# Nanobody substitutions at the BamE interface

The target is outer membrane protein assembly factor BamE from an unclassified Polaromonas.

Target sequence: MIKRFDLAKVAVAAVTLLALQGCVSQPVSQGLTDDGQATEIIFPDIQKDATLKEGTFVNRTNLRQIAPDMTKNQVHNLLGVPHFREGMGESVREWDYIFNFRNAADSAYSTCQYKVLFDKDLKTRNFYWLPASCAAALNSPVN

Starting nanobody, numbered sequentially like the target: QVQLQESGGGLVQAGGSLRLSCAASGNIDSTDSMGWYRQAPGKEREFVAAITFDGSASYADSVKGRFTISRDNAKNTVYLQMNSLKPEDTAVYYCASFAQGYWGQGTQVTVSS

Every structure and outcome here is a computed view of the interface, not a laboratory measurement.

## S33D

Binder S33, in CDR1, hydrogen bonds to the backbone of target R64 and Q65 and rests against Q65. Is predicted binding preserved, improved, or reduced following S33D?

Prediction: Greatly reduced. The mutant has no reliable pose. Aspartate probably brings an unwelcome negative charge close to the target's backbone carbonyls.

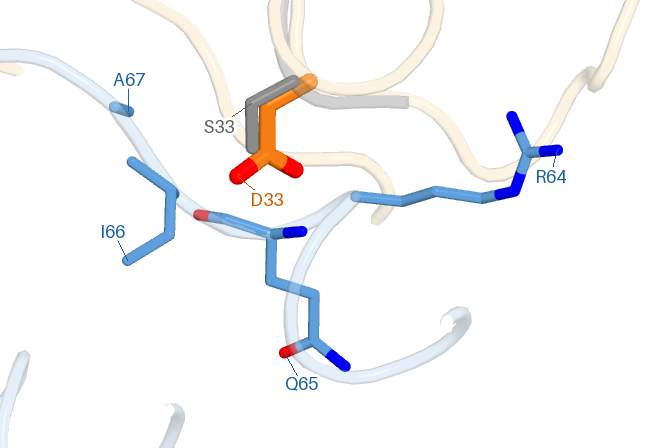
S33D overlaid on the parent pose, with the old side chain gray, the new one orange, and target R64, Q65, I66 and A67 blue. The close-ups each come from a single predicted structure, whose polar contacts are dashed; the text goes by what most predictions agree on, which may be fewer bonds.

## D32E and S33L

Binder D32 forms a salt bridge with target R64, while binder S33 bonds to the target backbone. With D32E and S33L, would the binder be expected to hold more firmly?

Prediction: No, far less firmly. No dependable pose emerges. Leucine may crowd the target backbone, but its effect cannot be separated from that of the longer acid.

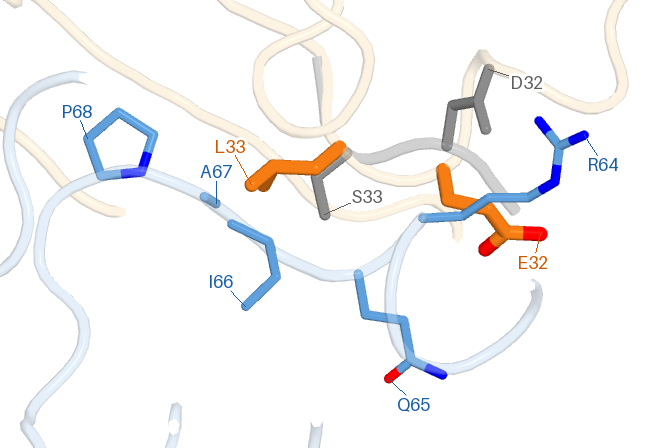
D32E and S33L overlaid on the parent pose, beside target R64 through P68.

## A99Y

Binder A99, in CDR3, lies against target R64, and its backbone hydrogen bonds to target W129. Should the A99Y mutant be expected to bind worse than the parent sequence?

Prediction: Yes, much worse. The binder cannot be placed with confidence, suggesting that a large aromatic ring does not fit where alanine's methyl group sits.

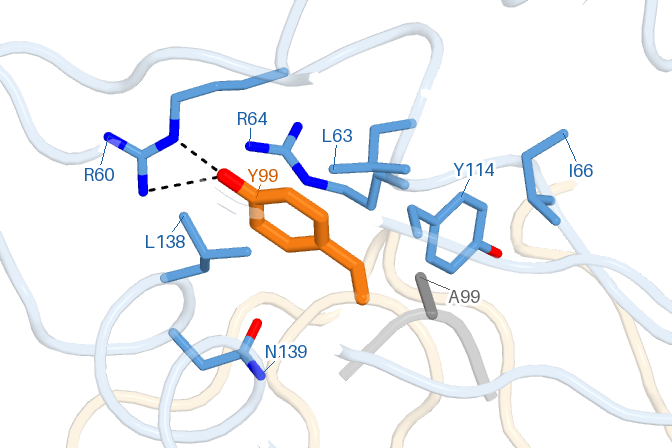
A99Y among target residues including L63, R64, Y114 and L138.

## Q100S

Binder Q100, in CDR3, touches target L138 and hydrogen bonds to target N139. Does Q100S preserve, improve, or reduce predicted binding?

Prediction: It improves binding. Serine only grazes target A135, L138 and N139, so new contacts do not explain the gain. Q100S enters the parent sequence.

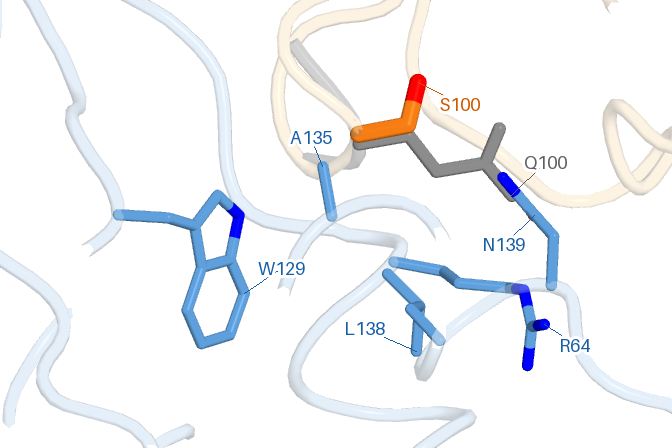
Q100S near target A135, L138 and N139.

## S33M

In the new parent sequence, S33 still bonds to the backbone of target R64 and Q65. Would S33M give a firmer predicted hold?

Prediction: No, a far weaker one. The mutant lacks a convincing pose. Methionine is flexible and uncharged, so its size is a likely problem.

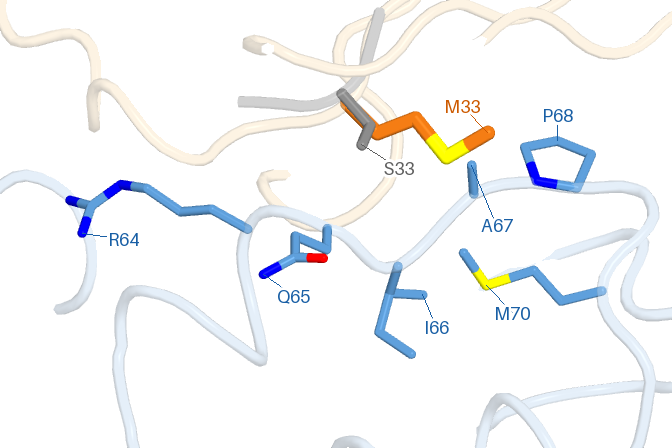
S33M overlaid on the parent pose, with target R64 through P68 and M70.

## D32L

Binder D32 leans on target R64 and pairs with its charge. Is the D32L mutant expected to bind worse than the parent sequence?

Prediction: Yes, far worse. Leucine still touches R64, but the salt bridge disappears, as does a contact between binder A99 and target L63. A purely hydrophobic side chain seems a poor partner for this arginine.

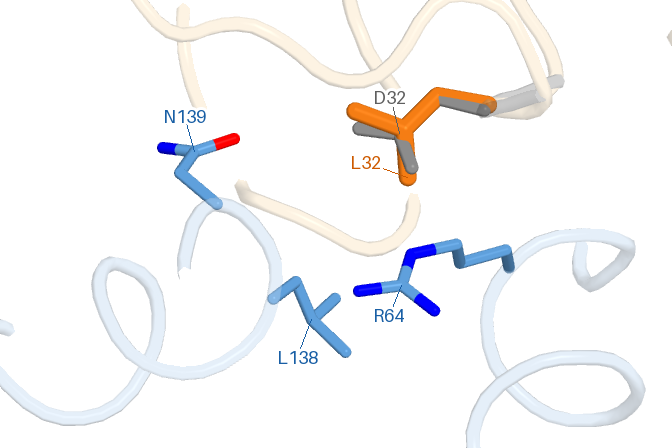
D32L with target R64, L138 and N139.

## F98H and Y102L

In CDR3, binder F98 nestles against target A67, P68 and F127, while binder Y102 brushes target A135, A136 and N139. Is modelled binding preserved, improved, or reduced following F98H and Y102L?

Prediction: Sharply reduced. No trustworthy pose is found. The more polar histidine may suit the hydrophobic patch poorly, although either substitution could be responsible.

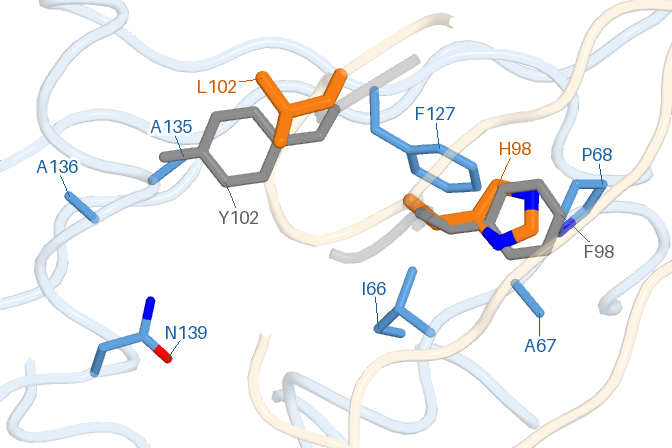
F98H and Y102L with target residues including P68, F127, A135 and N139.

## S33T

S33T adds a methyl group to the binder serine that bonds to the backbone of target R64 and Q65. Would the modelled binder hold on more firmly?

Prediction: No, less firmly. Threonine keeps the R64 bonds and touches target A67, but loses the Q65 bond. Binder Y37 gains contact with target P68, while binder S58 leaves target D69. Even one branch appears to disturb the fit.

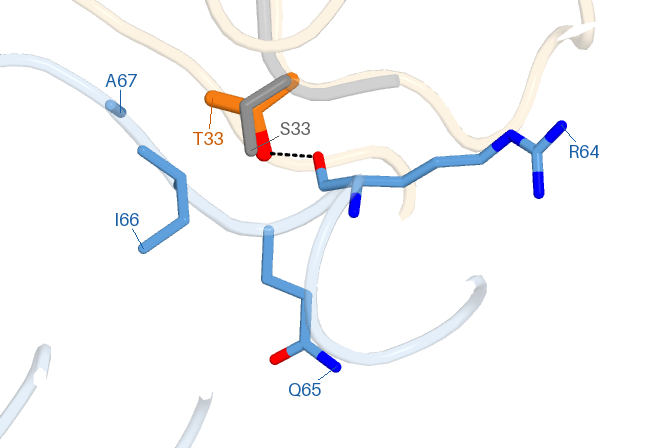
S33T beside target R64, Q65, I66 and A67.

## S58T and F98M

Binder S58, in CDR2, touches target D69, and binder F98 covers target A67, P68 and F127. Should S58T with F98M make predicted binding worse?

Prediction: Yes, much worse. The binder's placement becomes uncertain. Both mutants lacking F98 fare badly, which hints that its phenyl ring matters, but neither changes that position alone.

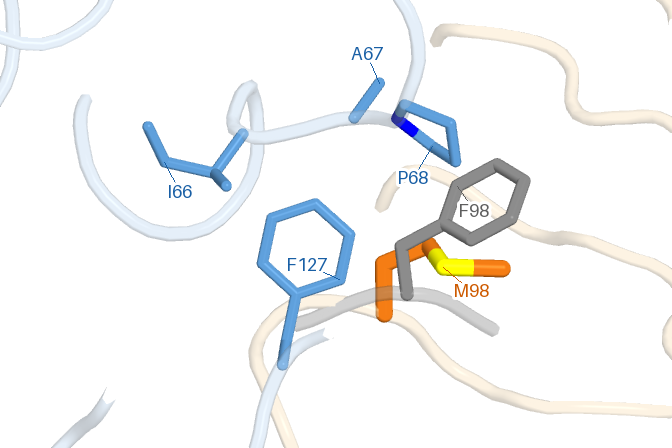
F98M with target I66, A67, P68 and F127.

## S33A and G101S

Binder S33 bonds to the backbone of target R64 and Q65, whereas G101, in CDR3, has no lasting target contact. Do S33A and G101S together preserve, improve, or reduce predicted binding?

Prediction: They improve it. A33 gives up the hydroxyl's bonds but keeps the backbone bond to R64 and rests on Q65. S101 lightly touches target F127, W129 and A135, and the backbone of binder D29 gains a bond to target N139. Smallness may be enough at position 33. Neither substitution can be credited alone here, and both are carried forward.

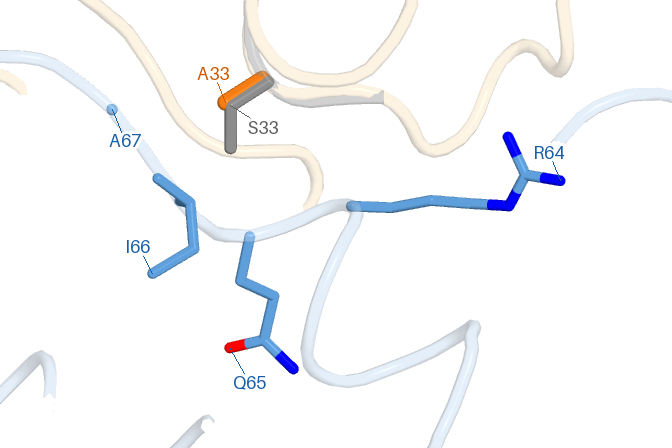
S33A beside target R64, Q65, I66 and A67.

## D32N

D32N removes the charge from the binder aspartate that forms a salt bridge with target R64. Would this mutant be expected to hold more firmly?

Prediction: Yes, more firmly. Asparagine lies against R64, and CDR3 gains contacts: the A99 backbone bonds to target Y114, S101 bonds to the backbone of target F127, and Y102 meets target A135. Given the leucine result, polarity seems more important here than charge. D32N joins the parent sequence.

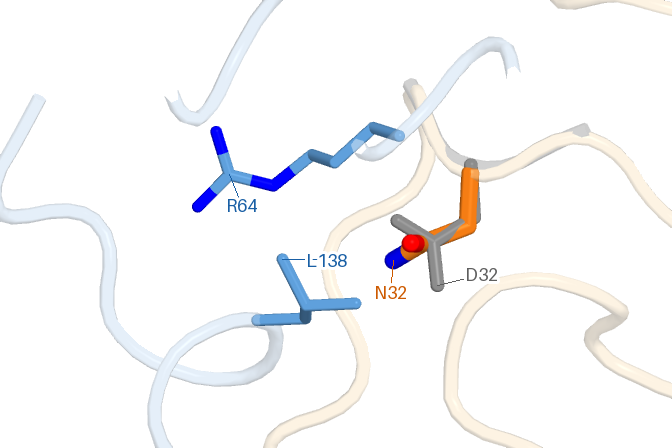
D32N with target R64 and L138.

## N32D and S100Q

Binder N32 contacts target R64, and binder S100 skims target W129, A135 and L138. N32D and S100Q restore the starting residues. Is this mutant expected to bind worse than the parent sequence?

Prediction: Yes, worse. D32 recovers the salt bridge and Q100 settles against L138, but binder A99 loses its bond to target Y114. This agrees with the earlier single substitutions and suggests that the seating of CDR3 outweighs the recovered contacts.

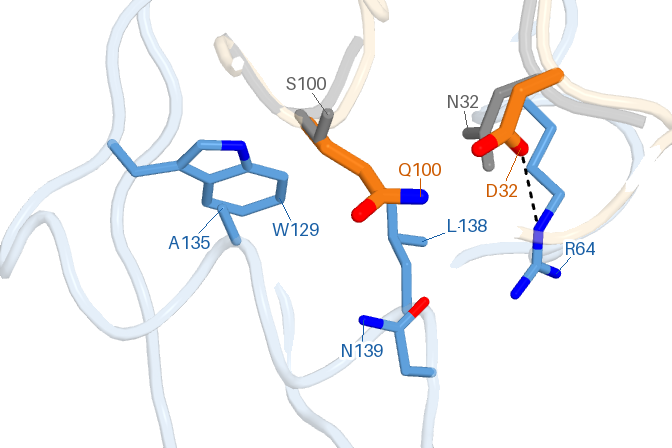
N32D and S100Q with target R64, W129, A135, L138 and N139.

## M34K

Binder M34, in CDR1, makes no persistent contact with the target. Is computed binding preserved, improved, or reduced following M34K?

Prediction: Improved. Lysine makes no persistent contact either, but binder N32 gains a hydrogen bond to target R64. The effect may be indirect, perhaps through the shape of CDR1. M34K is kept.

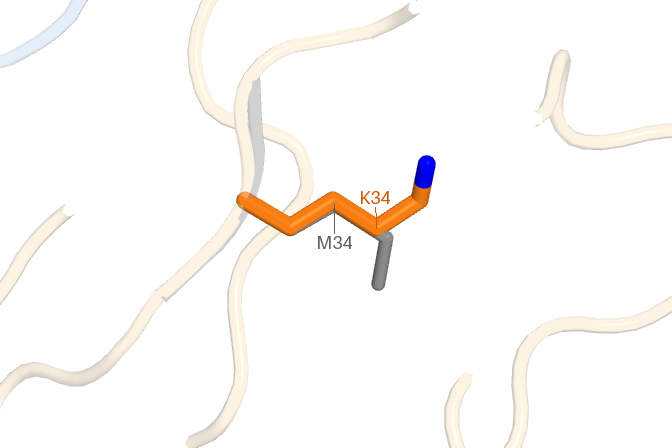
M34K, with no target residue close enough to draw.

## D29Y

Binder D29, in CDR1, sits against target R64 in a salt bridge and hydrogen bonds to target S140. Would D29Y tighten the predicted hold?

Prediction: No, it greatly weakens it. Tyrosine finds no stable partner, and binder N27 loses its backbone bond to S140. The short acid probably anchors this part of the loop in a way a neutral ring cannot.

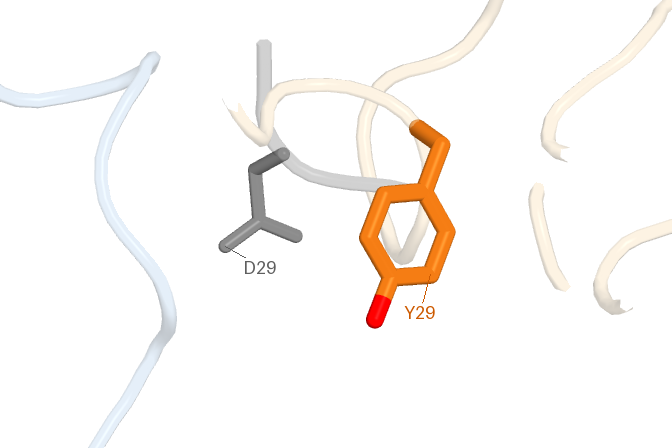
D29Y with the parent binder overlaid on the new pose and no target residue near enough to draw.

## A99P

Binder A99 touches target R64, and its backbone bonds to target Y114 and W129. Should the A99P mutant be expected to bind worse than the parent sequence?

Prediction: Yes, worse. Proline keeps those contacts and adds target L63, I66 and L138, while binder A33, A50 and F53 also gain packing. However, CDR1 loses the backbone bonds from N27 to target S140 and from A33 to target R64, along with N32's packing against R64. The extra packing apparently cannot repay these losses.

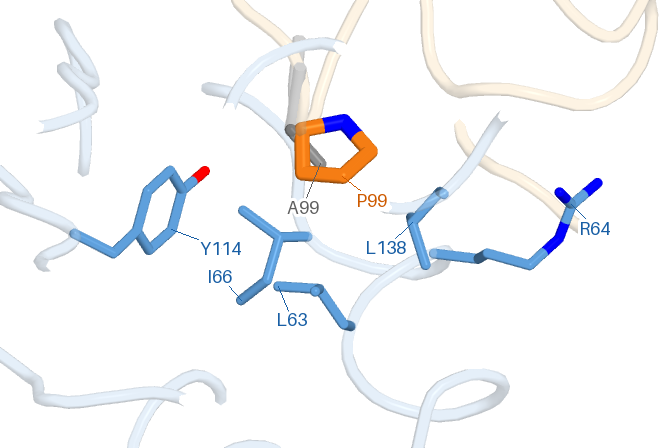
A99P among target L63, R64, I66, Y114 and L138.

## N27G

Binder N27, in CDR1, shares a backbone-to-backbone hydrogen bond with target S140. Does N27G preserve, improve, or reduce predicted binding?

Prediction: Binding is roughly preserved. Glycine makes the same bond, so the side chain seems dispensable. The parent sequence retains N27.

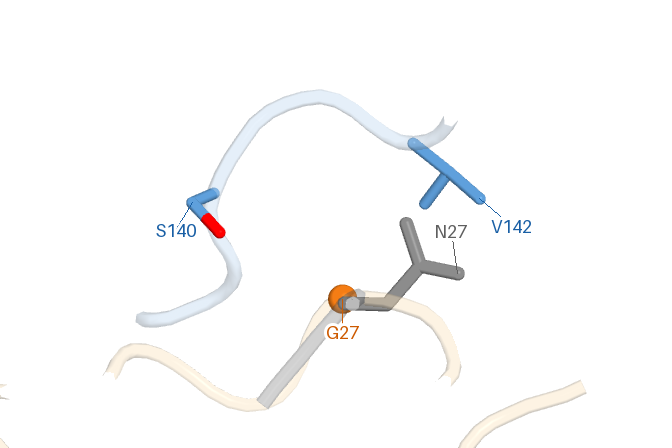
N27G near target S140 and V142.

## A33S

Binder A33 pairs its backbone with that of target R64 and touches target Q65. Would restoring serine through A33S give a firmer modelled hold?

Prediction: No, about as firm as before. Serine regains its bonds to the R64 and Q65 backbone without a clear benefit. This points to G101S as the likelier source of the earlier paired gain, though the surrounding sequence now differs. A33 stays.

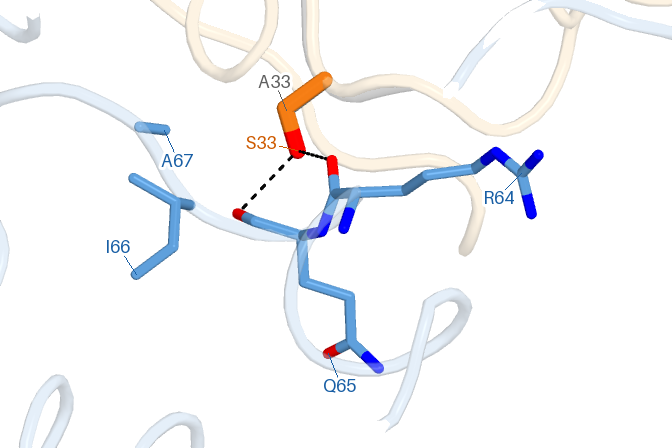
A33S beside target R64, Q65, I66 and A67.

## What BamE wants from a binder

The best design carries D32N, S33A, M34K, Q100S and G101S. It has a confidently modelled interface and is predicted to bind far better than the starting nanobody.

Final sequence: QVQLQESGGGLVQAGGSLRLSCAASGNIDSTNAKGWYRQAPGKEREFVAAITFDGSASYADSVKGRFTISRDNAKNTVYLQMNSLKPEDTAVYYCASFASSYWGQGTQVTVSS

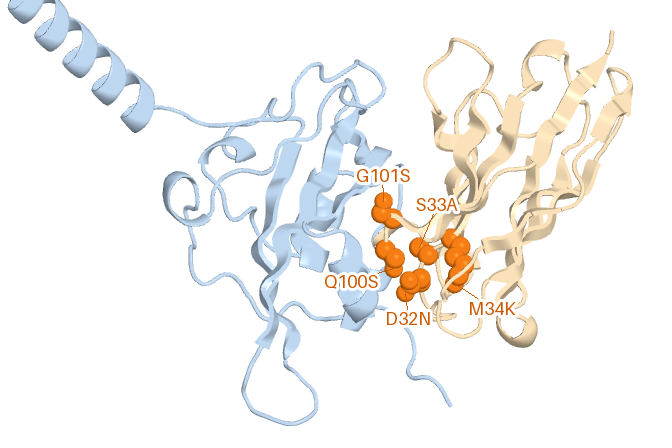
The final complex, with the target pale blue, the binder pale orange, and side chains that differ from the start as orange spheres.

The predictions favor a CDR1 fitted closely around target R64, with an acid at binder position 29, a neutral amide at 32, and alanine or serine at 33. Lysine at 34 appears to help indirectly, while position 27 contributes through its backbone.

In CDR3, they favor alanine at 99 and serine at 100, probably with serine at 101 to bond to the target backbone and phenylalanine at 98 to cover target A67, P68 and F127. Binder Y37, E44, R45, F47, S58 and Y102 also line the modelled interface, but none is tested alone.

The predictions argue against bulk, branching or negative charge at binder position 33, leucine at 32, tyrosine at 29 or 99, and proline at 99. Above all, they favor compact side chains that leave the backbone hydrogen bonds to the target intact.